The starting design was a 73-residue minibinder with three helices, set against a Pseudomonadota protein annotated under "arsenate reductase and related proteins, glutaredoxin family". All structures and rankings here were predictions, and none was checked by experiment.

Target sequence, possibly a single domain: MIRQTLIAAALAAAGFAHAGDLKLSVYNADGNSFNVSSVLVTGDKDAVLIDTGFTRADAYRIAAKVLDSGKNLKTIYVSQADPDYYFGASVLKQIFPKAELVAAPEVLAHIKGNVKGKVAFWGPKMGANAPQANRCCRPR

Starting binder: DDLDSMSTKQIKKILKKLYDLVEIFLKRKGLKDLIPKLKKRYKKAVKNLDSNKKLAKEVIQIFKKIIFGLSDN

Co-folded model of the target and the binder:
């Protein structure tokens, strides 16, 4: 009883009166994308996406999951600074331009410091699956 | 819901992804005082994942609700 008071306070402080059924589905990339996972959480109207895949093909498959859900994608969260978590972000931001691209400050700093080098290294090896250079790859 | 068919390794990865986003949203909303207790629940769910998958599923439901309640817009 008392232990649940802090959880209830967190939910109340969040303004969370009713979220309905929050469904979770996972996109699992193959070994060519280092088996990275992307998690889609959907509620009544909105969706949150965690991680964006490595290849453009990964990102399009993830985008198809978002479109099939029929929900408004609010947030795209990049959880780690490695390219297999964020390279797909440019495709997803292009398709869902109103979605907020989010990362922790330390993750953002690592991406900013490394992205040019990562694109230079991986881009030639990926061909058509390489990320497109644009500011949409940068979380805020 | 995919959780029932997942391995403990997959659930652990999902727990981490969700927990890290919960921390970000709590900090953005000025609710950082709630982090210590939620972190303890996260760590307990991870520690007991092999013997108590139900605990991890319960914690995942809590984190999903916090994330959606604190989403911007």
């Amino acid at each position: 009883m008392i232990r649940q008071t802090l959880i209830a306070a967190a939910l109340a402080a969040a303004g969370f009166a009713h979220a309905g059924d929050l469904k979770l589905s996972v996109y699992n990339a193959d070994g060519n994308s280092f088996n990275v996972s992307s998690v889609l959480v959907t509620g009544d109207k909105d969706a949150v996406l965690i991680d964006t895949g490595f290849t453009r093909a990964d990102a399009y498959r993830i985008a198809a999951k978002v479109l099939d859900s029929g929900k408004n994608l609010k947030t795209i969260y990049v959880s780690q600074a490695d390219p297999d978590y964020y390279f797909g972000a440019s495709v997803l931001k292009q398709i869902f331009p109103k979605a907020e691209l989010v990362a922790a400050p330390e993750v953002l700093a690592h991406i900013k410091g490394n992205v040019k080098g990562k694109v230079a290294f991986w881009g030639p090896k990926m061909g058509a699956n390489a990320p497109q250079a644009n500011r949409c790859c940068r979380p805020r | 819901d995919d959780l029932d068919s997942m391995s403990t390794k997959q659930i652990k990865k999902i727990l981490k992804k969700l927990y890290d986003l919960v921390e970000i949203f709590l900090k953005r909303k000025g609710l950082k005082d709630l982090i210590p207790k939620l972190k303890k629940r996260y760590k307990k769910a991870v520690k007991n994942l092999d013997s108590n998958k139900k605990l991890a599923k319960e914690v995942i439901q809590i984190f999903k609700k916090i994330i959606f309640g604190l989403s911007d817009n």

Binder helices 1 and 3 lay across the target's strands. From helix 1, Lys17 formed a salt bridge with target Asp51, Leu21 and Ile24 met target Tyr77, and Arg28 paired with target Glu100. From helix 3, Lys64 and Phe68 covered the surface around target Leu22 and Val41. Helix 2 rested against the target's N-terminal helix. Each candidate was compared with the best design up to that point, the parent sequence.

The first candidate changed Leu18 to Lys and Gly69 to Ala, and ranked far worse. Binder Leu18 had grazed target Leu24, Val41 and Ile50, while Gly69 lay near target Ala14. The variant could not be placed reliably, so a charge beside nonpolar residues and crowding by the added methyl remained only possible explanations.

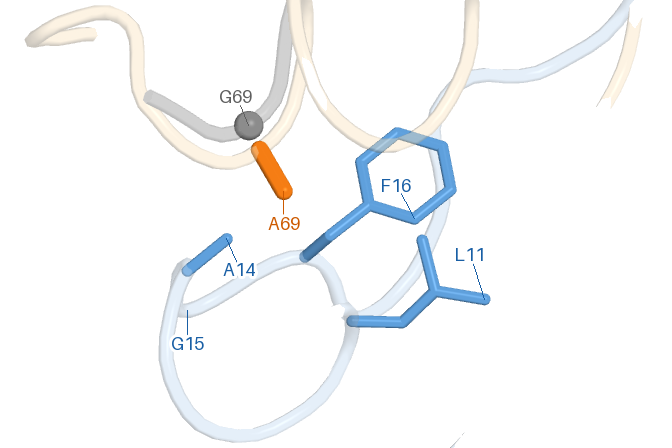
Gly69 to Ala, overlaid on the parent's pose, with the old residue gray, the new one orange, and target Leu11, Ala14, Gly15 and Phe16 blue. Here and below, any dashes link polar atoms that lie close in one sampled model; the text counts only contacts that most of the models share.

Ile62 to Glu, in helix 3, was predicted to be deleterious. Both side chains touched target Ile7, but a carboxylate was probably a poorer partner for that hydrocarbon. Binder Ile67 also lost contact with target Val48.

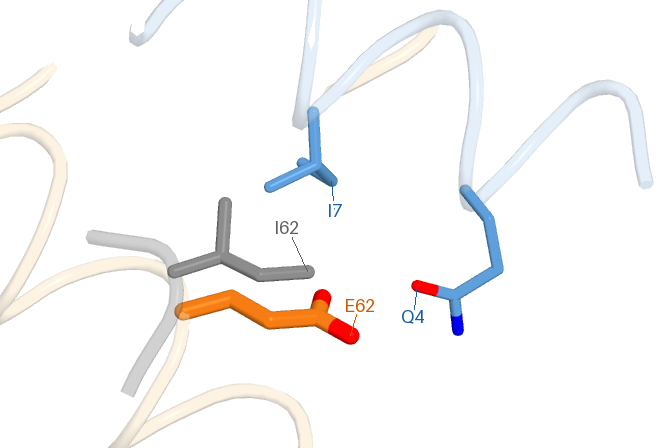
Ile62 to Glu, beside target Gln4 and Ile7.

For Phe68 to Arg, the predicted effect was strongly negative. The ring had nestled among target Leu22, Val41 through Gly43, and Asp46 through Val48. No dependable pose emerged with arginine, whose flexible, charged side chain presumably could not replace that broad aromatic packing.

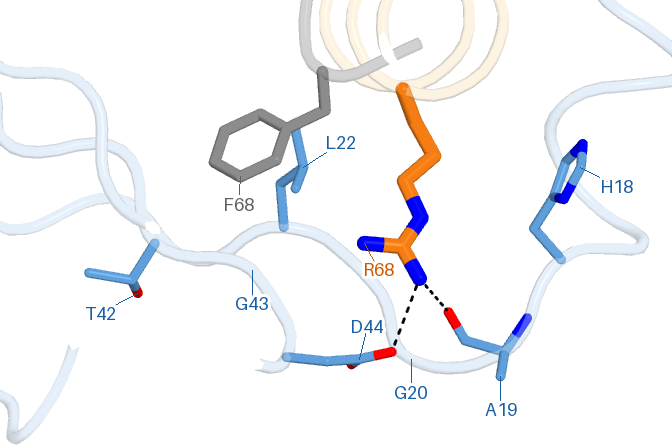
Phe68 to Arg, near target Leu22, Thr42, Gly43 and Asp44.

Leu18 to Phe together with Ser71 to Trp ranked much worse. Both added contact, Phe18 with target Leu24, Val39, Val41 and Ile50, and Trp71 with target Thr75 and Val102. However, binder Ile14 left target Leu24 and the Arg28 salt bridge broke, suggesting that extra bulk disturbed the wider fit.

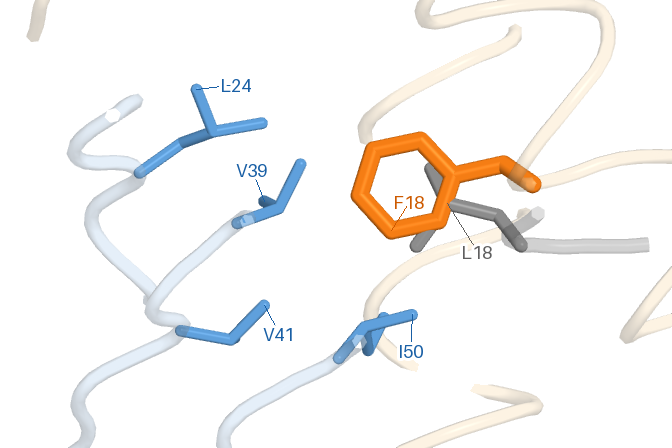
Leu18 to Phe, among target Leu24, Val39, Val41 and Ile50.

Combining Gln10 to Lys with Leu21 to Gln was predicted to be strongly deleterious. Lys10 engaged target Asn28 more closely, while Gln21 kept target Ile50 but lost Tyr77, as did binder Ile24. A polar amide may have suited this hydrophobic patch poorly, though neither substitution was tested alone.

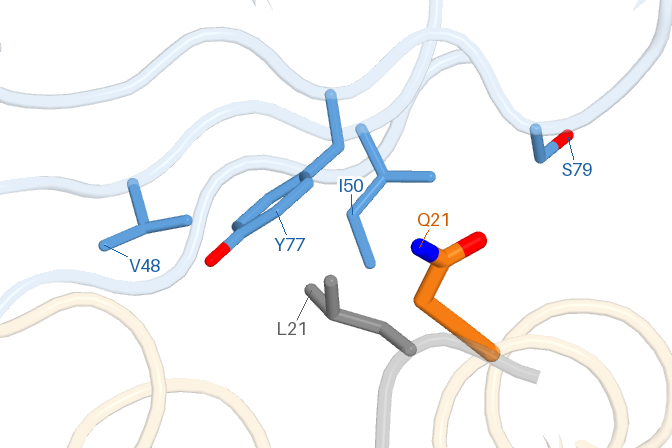
Leu21 to Gln, facing target Val48, Ile50 and Tyr77.

The candidate carrying Arg28 to Gln and Ile62 to Trp ranked worse. Gln28 touched target Arg140 in place of the salt bridge to Glu100. Trp62 exchanged target Ile7 for Leu11, Ala12 and Gly15, hydrogen bonding to the Leu11 backbone. The binder shifted, perhaps to accommodate the indole.

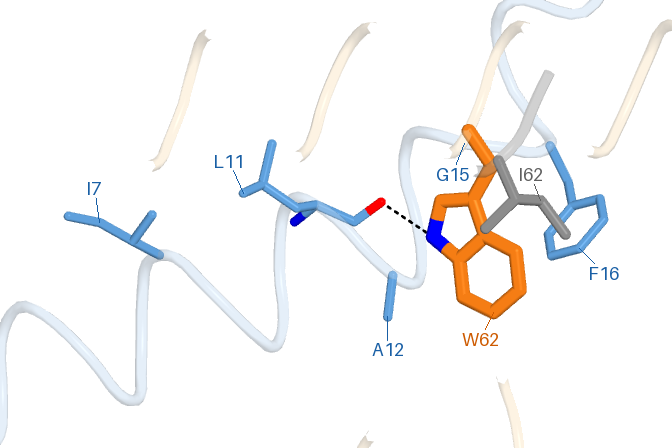
Ile62 to Trp, alongside target Ile7, Leu11, Ala12 and Gly15.

Lys65 to Arg was predicted to be neutral and was not retained. This helix 3 position kept its positive charge and its contact with target Leu22, and losing target Phe16 apparently cost little.

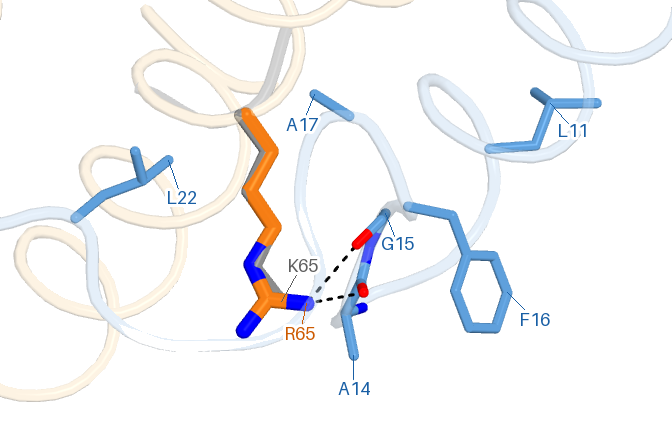
Lys65 to Arg, near target Phe16 and Leu22.

In helix 2, Leu34 to Met had a negative predicted effect. Contact moved from target Ala10 to Leu6 as the binder repositioned. Branched leucine may have fitted against the small alanine better than the longer methionine.

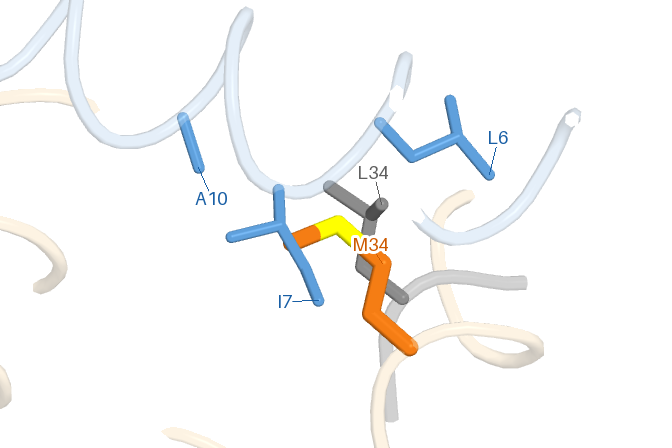
Leu34 to Met, opposite target Leu6, Ile7 and Ala10.

With Leu21 to Arg and Leu34 to Pro, the design ranked far worse. Arg21 kept target Tyr77 and hydrogen bonded to the target Arg140 backbone, but gave up Ile50. Pro34 touched target Leu6 and Ala10. Lost hydrophobic packing and proline's tendency to disrupt helices were both plausible causes.

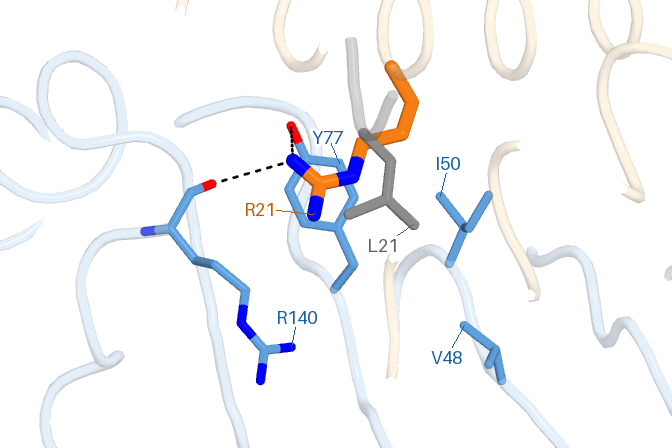
Leu21 to Arg, with target Ile50, Tyr77 and Arg140.

Leu31 to Phe plus Lys65 to Thr was predicted to be deleterious. Phe31 lost the leucine's contact with target Ala13 and found no lasting replacement. The shorter Thr65 touched target Leu11 and Phe16 but no longer Leu22. Either loss could have mattered.

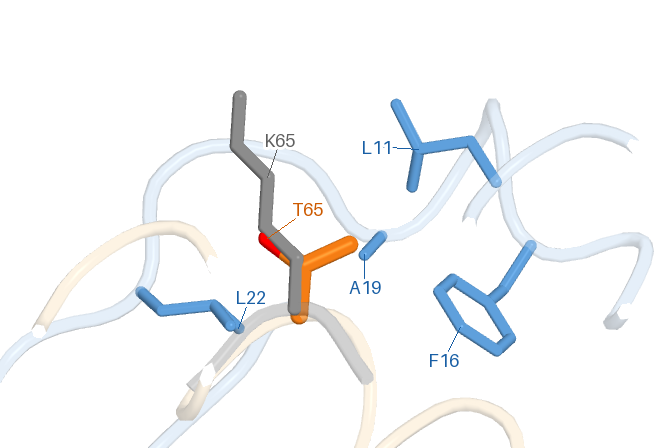
Lys65 to Thr, amid target Leu11, Phe16 and Leu22.

Pairing Asp20 to Glu with Leu38 to Tyr gave a negative predicted effect. Glu20 gained a hydrogen bond to target Tyr77, which aspartate had only brushed, and binder position 38 had no persistent target partner before or after. These contacts did not explain the decline.

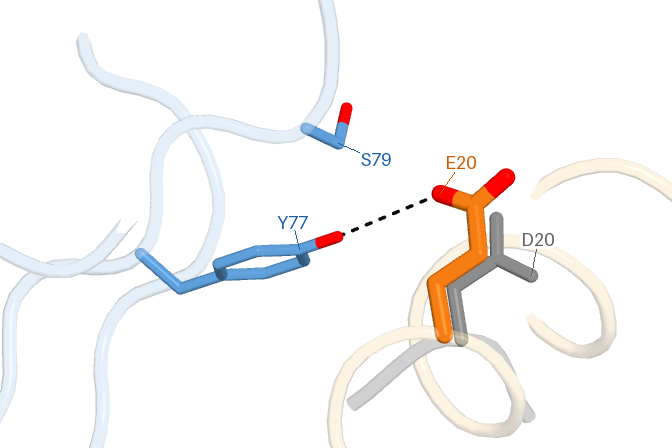
Asp20 to Glu, beside target Tyr77 and Ser79.

Gln10 to Asp with Ile24 to Leu ranked better, and both entered the parent sequence. Asp10 lost a faint contact with target Asn28, while binder Leu24 kept target Tyr77 and Ala104 and added Ala103. The binder settled differently, bringing its Lys57 against target Leu22 and its Asp1 into a backbone hydrogen bond with target Leu24, while releasing target Val26. Leucine's shape may have suited the alanine patch, but its contribution was not isolated.

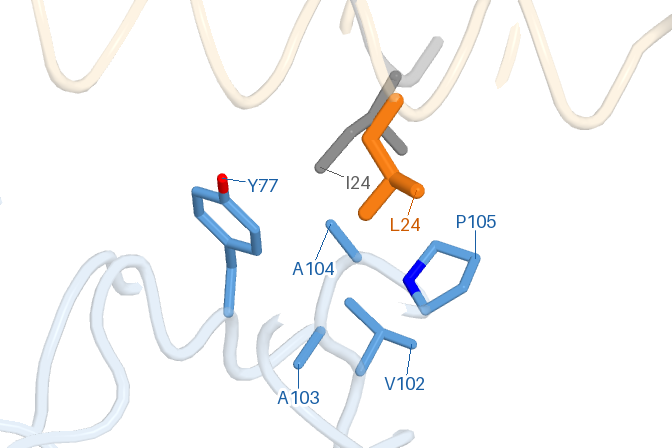
Ile24 to Leu, against target Tyr77, Ala103 and Ala104.

On this parent, Lys57 to Asn ranked worse. Asparagine, probably too short, no longer reached target Leu22 from helix 3, and binder Asp1 lost its backbone hydrogen bond.

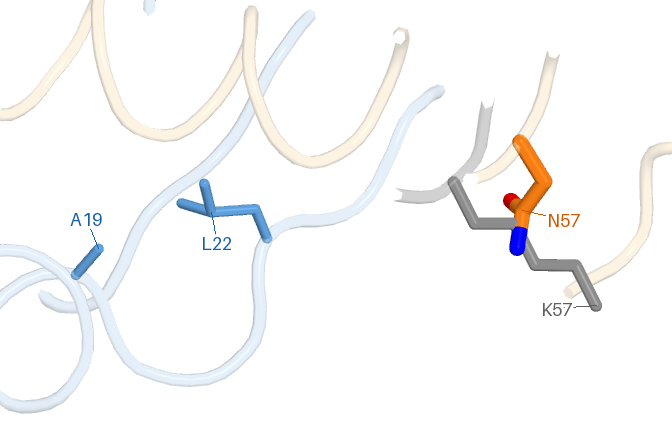
Lys57 to Asn, near target Ala19 and Leu22.

Asp20 to Ser was predicted to be beneficial and was carried forward. Where aspartate had made only glancing contact, serine sat against target Tyr77 and hydrogen bonded to it through both side chain and backbone. A small, uncharged residue may have let helix 1 approach more closely. In the adjusted pose, binder Met6 regained target Val26, and binder Lys64 returned to target Leu22 as Lys57 left it.

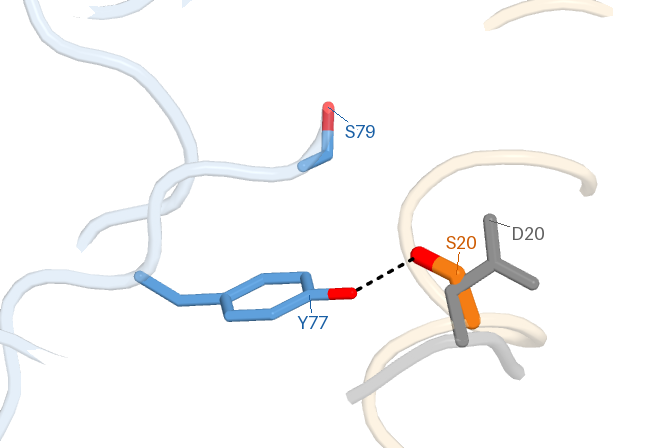
Asp20 to Ser, beside target Tyr77 and Ser79.

The predicted effect of Leu24 to Arg with Ile60 to Val was strongly negative. Arg24 kept target Tyr77 and Ala104, added Val102 and hydrogen bonded to the Ala103 backbone. Binder position 60 only skimmed target Leu24 either way. The contacts offered no clear cause, although placing a charge on a largely nonpolar patch may have been costly.

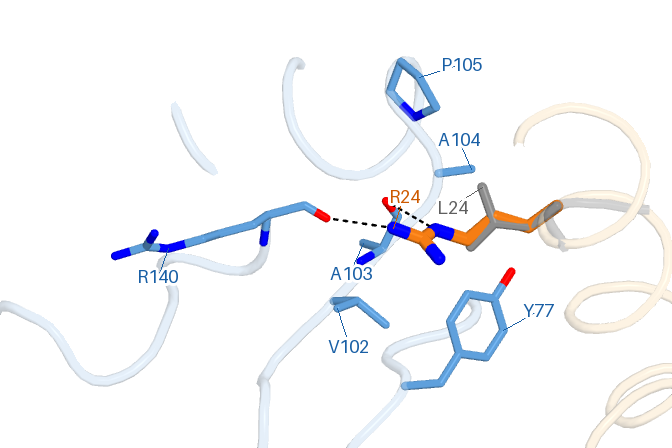
Leu24 to Arg, with target Tyr77, Val102, Ala103 and Ala104.

Lys17 to Phe alongside Lys65 to Tyr ranked much worse. Lys17 had laid its chain along target Val39 and Ile50, hydrogen bonded to the Ser37 backbone and paired with Asp51. Phenylalanine, incapable of those polar interactions, kept only Ile50. Tyr65 lost target Leu22, the binder moved, and its Ser20 lost the backbone hydrogen bond to target Tyr77. Both substitutions may have contributed.

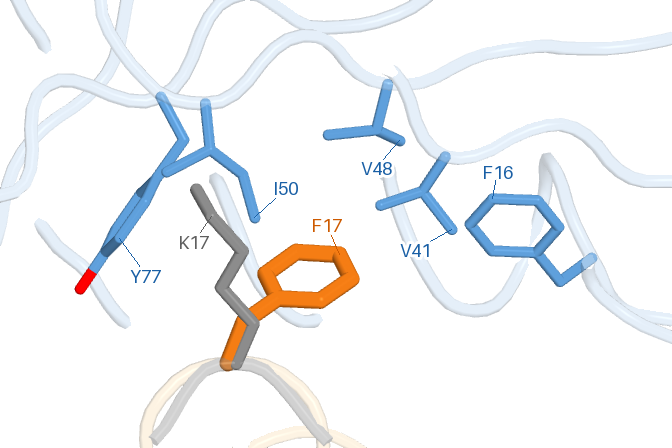
Lys17 to Phe, with the parent overlaid on the candidate's pose, near target Val41, Val48, Ile50 and Tyr77.

Arg28 to Gln, this time alone, was predicted to be neutral and was not kept. The salt bridge to target Glu100 disappeared with nothing in its place, so it seemed dispensable. This pointed to Trp62 as the likelier liability in the earlier pair, although the parent sequence had since changed.

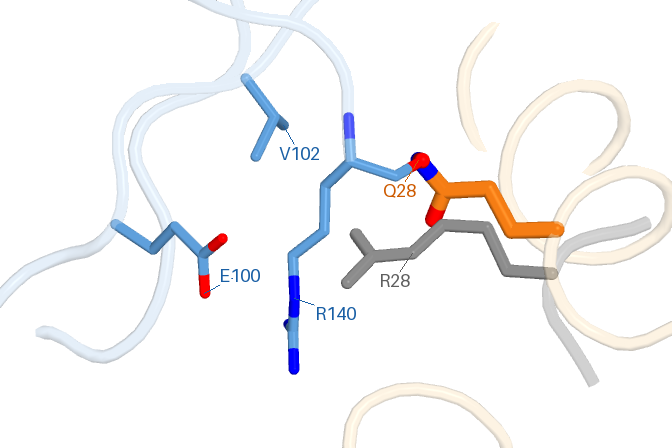
Arg28 to Gln, near target Glu100, Val102 and Arg140.

The best design overall carried Gln10 to Asp, Asp20 to Ser and Ile24 to Leu. It ranked far better than the start, and its interface was predicted with confidence.

Final binder: DDLDSMSTKDIKKILKKLYSLVELFLKRKGLKDLIPKLKKRYKKAVKNLDSNKKLAKEVIQIFKKIIFGLSDN

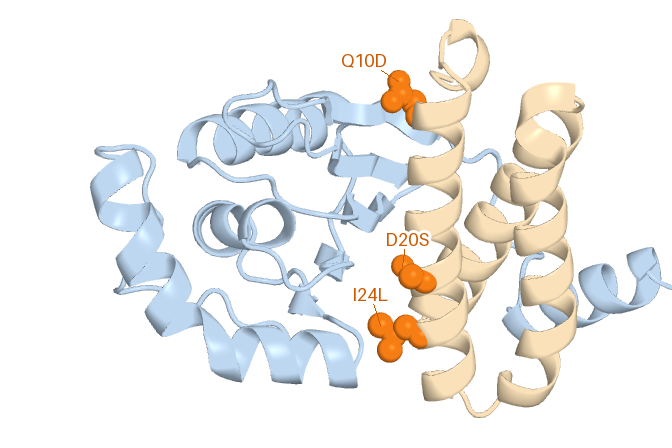
The final complex, with the target pale blue, the binder pale orange, and the substituted Asp10, Ser20 and Leu24 side chains as orange spheres.

Taken together, the predictions favored a close, uncharged fit around target Tyr77, with a small hydroxyl at binder position 20 and leucines at 21 and 24. They also favored Lys17 reaching target Asp51, though the evidence for positions 17, 21 and 24 came only from paired substitutions. On helix 3 they preferred aromatic Phe68, supported by Lys64 and a long basic residue at 65 against target Leu22. Facing the target's N-terminal helix, they preferred the branched aliphatic side chains of Leu34 and Ile62. The changes to avoid were new charges on hydrophobic patches and, less certainly, extra aromatic bulk or a helical proline. An added contact or hydrogen bond did not by itself ensure better predicted binding.